# Minibinder replacements against a mycobacterial PNKP phosphatase domain

The target is a polynucleotide kinase PNKP phosphatase domain-containing protein from Mycobacterium.

Target sequence: MAHRESVVRADRIPAAIVDVDDTLVDARGRRIAQGIEFASRQYRAGRTIVVVTAREARLYRQTTRWLAMNLPVPFVGPFHRRNGDTRPFAVVKAEIYQLLSQRFDIRAAIDDNPDVLAAWRRLGIPEVEAVPARQPS

Starting binder: EELSNEERIDEFREAAENFGDNPDGIAKIEAIMEAVSAQFWDDLLELLDGGDDEEVAELLDAYIEFMKRVRAVYVKIEKMEEQ

Here is the predicted structure of the unmutated complex.
Amino acid sequence: MAHRESVVRADRIPAAIVDVDDTLVDARGRRIAQGIEFASRQYRAGRTIVVVTAREARLYRQTTRWLAMNLPVPFVGPFHRRNGDTRPFAVVKAEIYQLLSQRFDIRAAIDDNPDVLAAWRRLGIPEVEAVPARQPS
Amino acid sequence: EELSNEERIDEFREAAENFGDNPDGIAKIEAIMEAVSAQFWDDLLELLDGGDDEEVAELLDAYIEFMKRVRAVYVKIEKMEEQ
Repeated sequence: MAHRESVVRADRIPAAIVDVDDTLVDARGRRIAQGIEFASRQYRAGRTIVVVTAREARLYRQTTRWLAMNLPVPFVGPFHRRNGDTRPFAVVKAEIYQLLSQRFDIRAAIDDNPDVLAAWRRLGIPEVEAVPARQPS
Repeated sequence: EELSNEERIDEFREAAENFGDNPDGIAKIEAIMEAVSAQFWDDLLELLDGGDDEEVAELLDAYIEFMKRVRAVYVKIEKMEEQ
């Protein structure tokens, strides 16, 4: 079956994609200020915060609870990869982007992973912010 | 027996009206939210490969609406736990 041309909705919701691990939360479970501040700035700019993570779906409850307690703005998501999906993070997140672009006009994104950041820029997201690598604990 | 996404959303709506009235209510609504989210996500990812854009958009709209309600439930649970 030939792939159909995407239907672009006239009323797409302006949005910002926000990563979870090493962007909002570190390996010790602590908030990362840069990610939290990015989400707050994007929300104040009128954008819906859309959380996209490479975590597997089996972590949905844990991830969603952490976000509700620690991300101080309304958000949609988290959008996870399938359980057992071993493809590279950038491939998985680009797939999620294709789904989201049906409803969201994705104006901004933040991530720590260089391959994901490159994918966001290649997809044409105009504001792509990198979170620097954290020192190993 | 497997519930459809629509049936699971209806179950969620009923549970959401009174989940704070007893301790089992929180556990029940969390289980419903997890089941609904998992089914929506599996369906969305399968449609990406072979579904048409209108089917994807319709399912995504329903999932977005559901997710907003999930966040609201967790915010309420957090407020209850502050007491």

All structures and binding outcomes here come from computation, not measurement.

## The ends of the contact helices

The first mutant combines R71Q and E81R and is predicted to leave the stability of the complex about the same. On the binder's third helix, Arg71 hydrogen bonds to the backbone of target Val73 and lies against Pro74 and Phe75, whereas Gln71 keeps only Phe75. Arg81 gives up Glu81's salt bridge to target Arg65. These polar links appear dispensable, and the starting binder remains the working design.

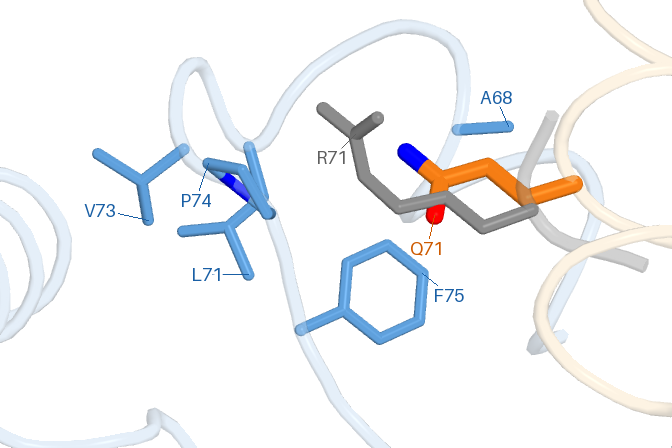
R71Q near target Val73, Pro74 and Phe75, with the old side chain gray, the new one orange and target residues blue. Throughout, dashed lines are the polar contacts of just the one model drawn; the text goes by what most predictions agree on, which may be fewer bonds.

Together, L48Y and D49K in the second helix are predicted to stabilize the complex. Leu48 touches target Glu95 and Leu99, Tyr48 only Leu99, and neither residue at 49 makes a lasting contact. The contacts do not explain the gain, and neither replacement can be credited alone. Both enter the working design.

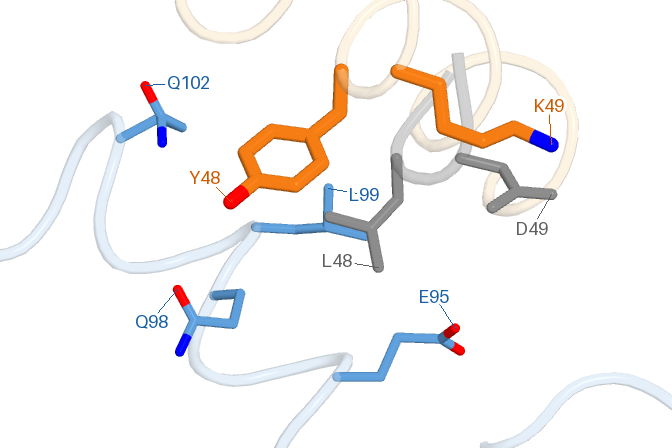
L48Y and D49K, with target Glu95, Gln98, Leu99 and Gln102.

## Around target Phe79 and the binder's core

M67E is predicted to destabilize the complex. Met67, in the third helix, rests on target Gly77 and Phe79. Glu67 keeps Gly77 and hydrogen bonds to target Tyr60, but leaves Phe79 as the binder shifts. The new bond probably cannot repay the cost of putting a charge in a nonpolar patch, and Met67 stays.

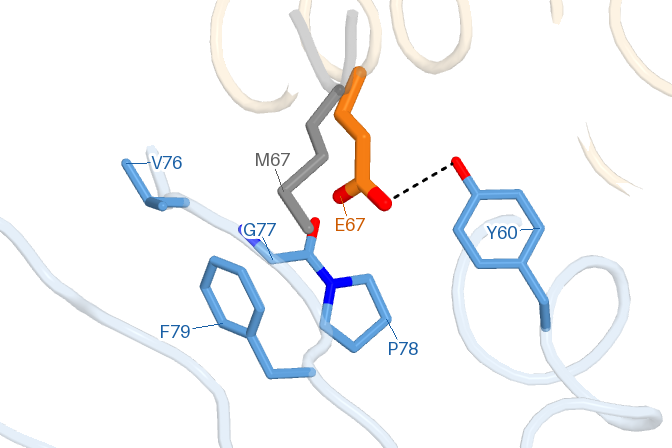
M67E, with target Tyr60, Gly77 and Phe79.

One turn away, Y63M also destabilizes the modelled complex. Tyr63 lies against target Phe79, which Met63 only grazes, and binder Ser37 loses touch with target Tyr60. A flat ring seems to fill this space better than a flexible chain, so the working design keeps tyrosine.

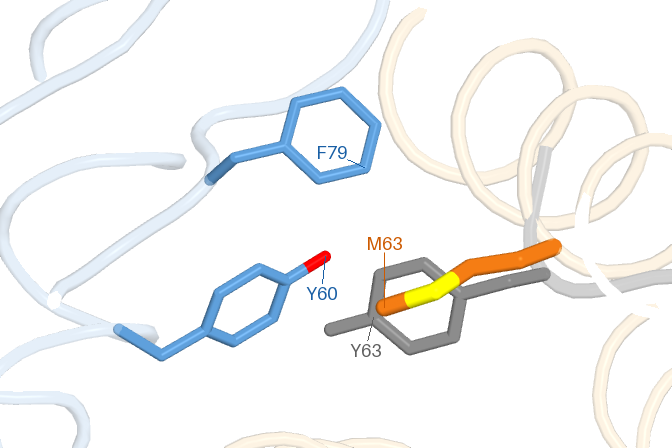
Y63M beside target Tyr60 and Phe79.

Pairing D42L with Y63F is predicted to destabilize the complex greatly. In the working design, Asp42 forms a salt bridge with target Arg82 and Tyr63 meets Phe79, but the mutant has no reliable binding pose. Leucine cannot pair with a charge, and phenylalanine keeps the ring without its hydroxyl. Either loss could be responsible, and neither replacement is kept.

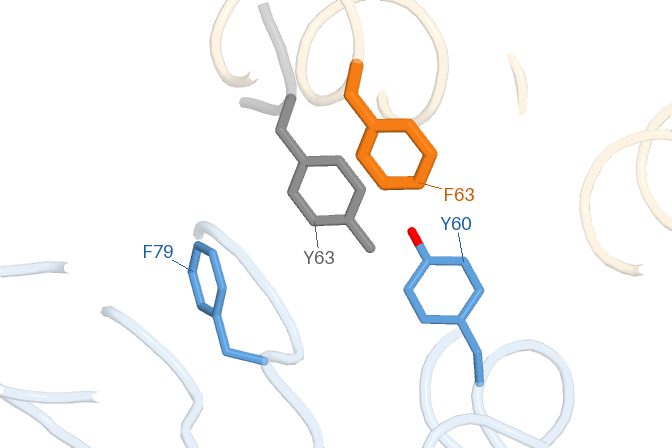
Y63F overlaid on the earlier design's pose, with target Tyr60 and Phe79.

Strong destabilization is predicted for F40R. Phe40, in the second helix, contacts target Phe79, while with Arg40 the binder cannot be placed with confidence. A charged side chain is probably hard to bury against that ring. Phe40 is retained.

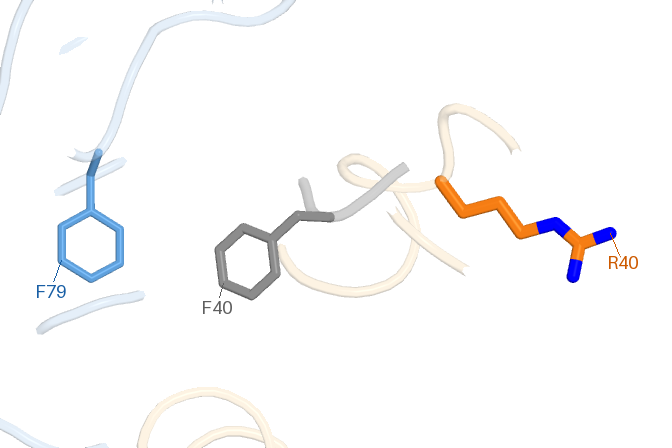
F40R overlaid on the earlier design's pose, with target Phe79.

A16V, too, is predicted to destabilize the complex severely. Ala16 sits in the first helix with no persistent target contact, yet the mutant's pose is uncertain. Direct contacts offer no explanation, though a branched valine may disturb the binder's own helix packing. The replacement is dropped.

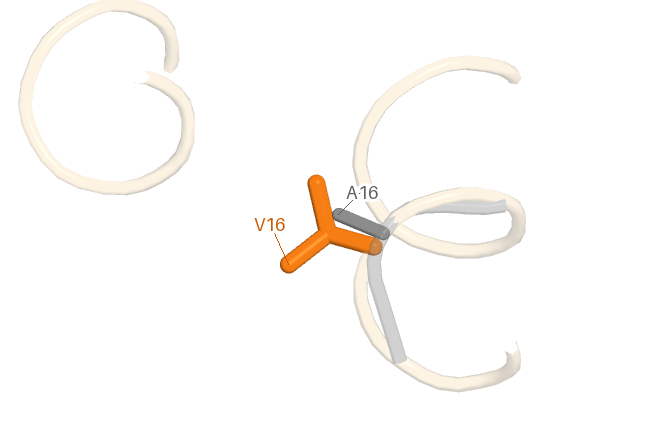
A16V overlaid on the earlier design's pose, with no target residue near enough to draw.

## Along the third helix

With D61Y and I64V, the complex is predicted to be much less stable. Tyr61 still touches target Arg103 but cannot form Asp61's salt bridge. Ile64 spans target Val76 and Phe104, whereas the shorter Val64 reaches only Val76. Across the interface, binder Glu30 also loses its salt bridge to target Arg61. Lost charge pairing and thinner packing may both contribute, and the working design is unchanged.

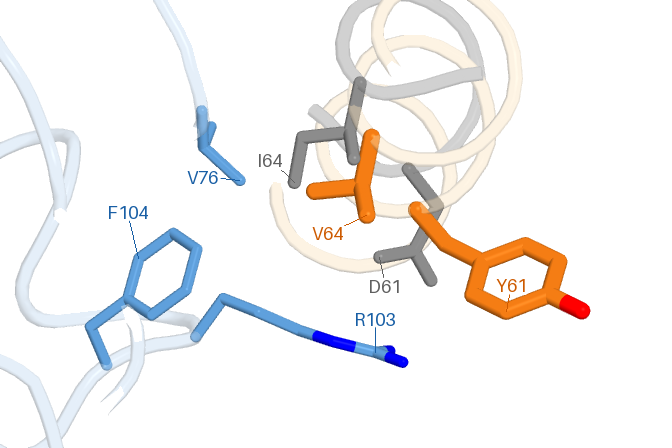
D61Y and I64V, with target Val76, Arg103 and Phe104.

Y74F is predicted to stabilize the complex. Tyr74 lies on target Thr64 and Arg65; without the hydroxyl, the ring moves to target Tyr60 and Arg61 as the pose shifts. Binder Tyr48 gains a hydrogen bond to target Gln98, and binder Arg71 reaches Thr64. A less polar ring may settle more easily against this target helix. Phe74 joins the working design.

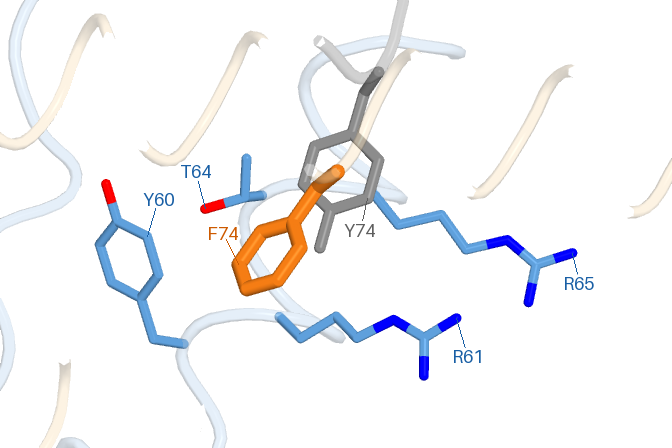
Y74F, with target Tyr60, Arg61, Thr64 and Arg65.

The mutant carrying V56F and L60F is predicted to destabilize the complex markedly. Phe56 adds target Leu99 to Val56's contact with Gln102, and Phe60 adds target Arg103 to Leu60's contacts with Phe79 and Leu100. However, the binder moves: its Trp41 leaves target Arg82 and Ile96, and its Tyr48 loses the bond to Gln98. The added bulk probably pries the second helix away, so both replacements are set aside.

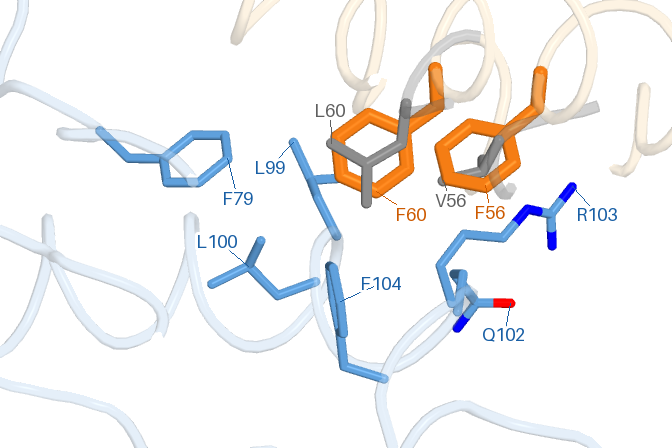
V56F and L60F, with target Phe79, Leu99, Leu100, Gln102 and Arg103.

## The rims near target Arg61 and Gln102

For E34P, the prediction is a large destabilization of the complex. Glu34 hydrogen bonds to target Asn83, while Pro34 instead touches target Arg58, and binder Glu78 and Glu81 lose their target contacts. Proline lacks the backbone hydrogen that a helix needs and may distort the second helix. Glu34 stays.

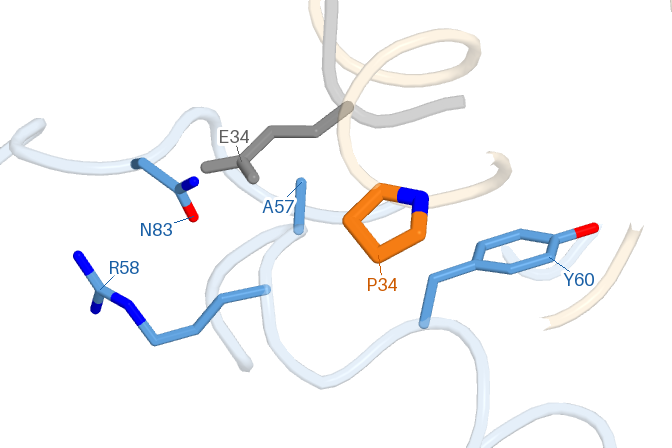
E34P, with target Arg58 and Asn83.

E30S with D53T is predicted to destabilize the complex sharply. Glu30 forms a salt bridge with target Arg61, and Asp53 just brushes target Gln102; the mutant yields no trustworthy pose. Losing the bridge is a plausible cause, but position 53, at the start of the third helix, could matter as well. Neither is carried forward.

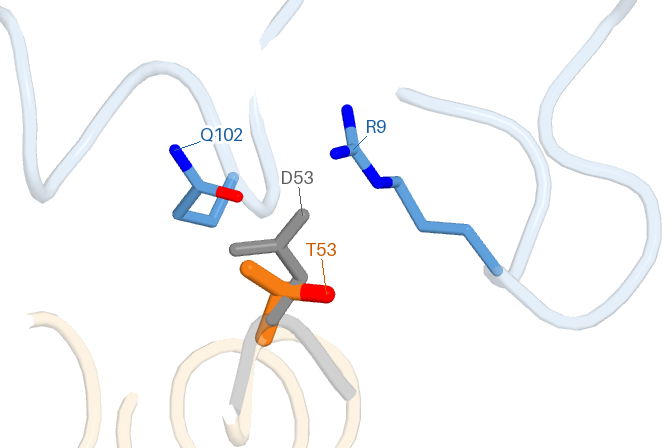
D53T, with target Arg9 and Gln102.

A31E has essentially no predicted effect on the stability of the complex. Neither Ala31 nor Glu31 holds a contact with the target, suggesting an exposed spot on the second helix that tolerates charge. A new salt bridge between binder Asp53 and target Arg4 brings no net benefit, and the working design keeps Ala31.

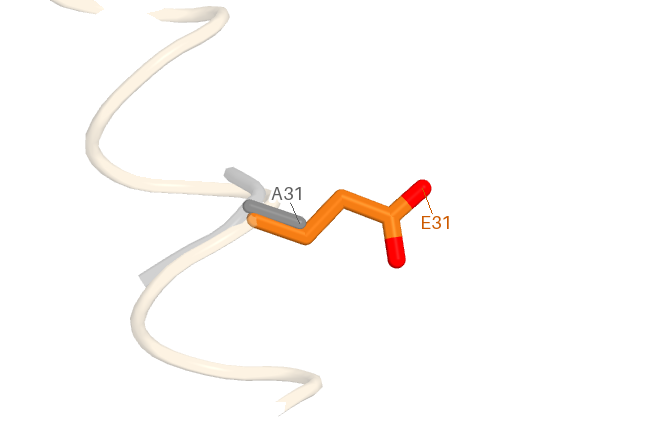
A31E, with no target residue close enough to show.

A57L and V70S, both in the third helix, are together predicted to stabilize the complex. Ala57 hardly reaches target Gln102 and Arg103, whereas Leu57 packs against both. Ser70 keeps Val70's contact with target Tyr60 and adds a hydrogen bond to it. Binder Ser37 also bonds to the backbone of target Ala57 and binder Met33 meets target Arg61, although Tyr48 releases Gln98. Filling a gap and satisfying a hydroxyl could each help, and both replacements enter the working design.

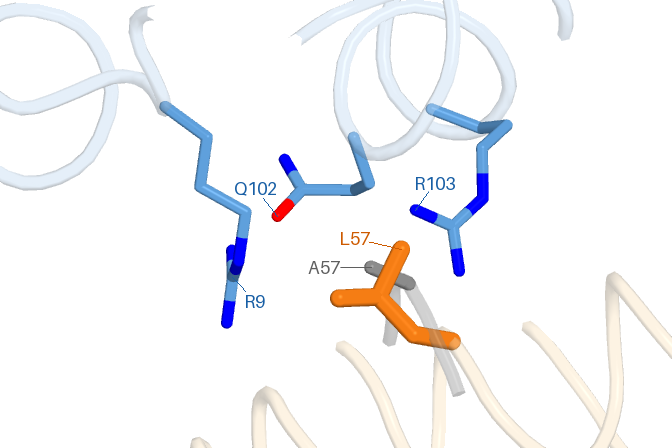
A57L, with target Arg9, Gln102 and Arg103.

D53E is predicted to destabilize the complex greatly. Neither Asp53 nor Glu53 has a steady target contact here, so the cause is unclear, although the new Met33 and Ser37 contacts disappear. Aspartate's shorter side chain may better support the start of the helix, which would also fit the mutant containing D53T. Asp53 is retained.

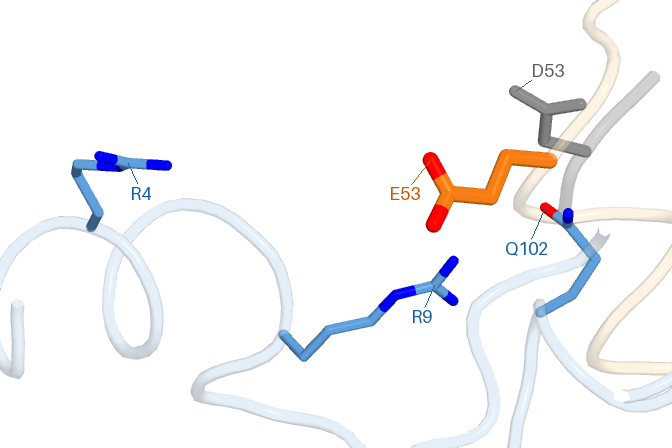
D53E, with target Arg4, Arg9 and Gln102.

F74V destabilizes the predicted complex. In the working design, Phe74 now covers target Arg61, Thr64 and Arg65. Val74 no longer reaches Arg61, and binder Ser37 loses its backbone hydrogen bond. Alongside the tyrosine result, this suggests a site suited to a large side chain without a polar tip. Phe74 stays.

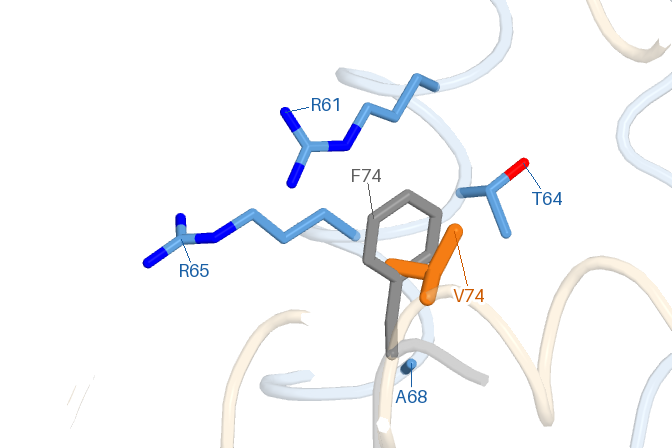
F74V, with target Arg61, Thr64, Arg65 and Ala68.

## What the target wants from a binder

The best design carries L48Y, D49K, A57L, V70S and Y74F. Its complex is confidently modelled and predicted to be far more stable than the starting one.

Final binder: EELSNEERIDEFREAAENFGDNPDGIAKIEAIMEAVSAQFWDDLLELYKGGDDEEVLELLDAYIEFMKRSRAVFVKIEKMEEQ

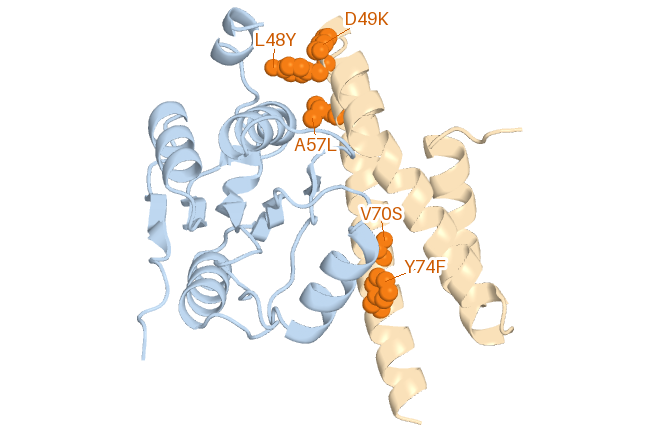
The final complex, with the target pale blue, the binder pale orange and side chains that differ from the start as orange spheres.

The predictions favor a nonpolar center over target Phe79, formed by binder Phe40, Trp41, Leu60 and Met67, with Ile64 reaching target Val76 and Phe104. Trp41 makes broad contact but is never replaced, so its importance is inferred. Tyrosine is preferred to methionine at binder position 63, and phenylalanine to tyrosine or valine at 74. Leu57 against target Gln102 and Arg103 and Ser70 bonded to target Tyr60 are favored as a pair, as are Tyr48 and Lys49.

Around this center, the favored design pairs binder Glu30, Asp42 and Asp61 with target Arg61, Arg82 and Arg103, respectively. Each mutant that replaces one of these acids fares much worse, though always with a second replacement present. Binder positions 31, 71 and 81 appear more forgiving.

The predictions argue against charges at binder positions 40 and 67, paired rings at 56 and 60, and proline at 34. They also favor keeping binder Ala16 and Asp53, where small changes are costly even without a steady target contact.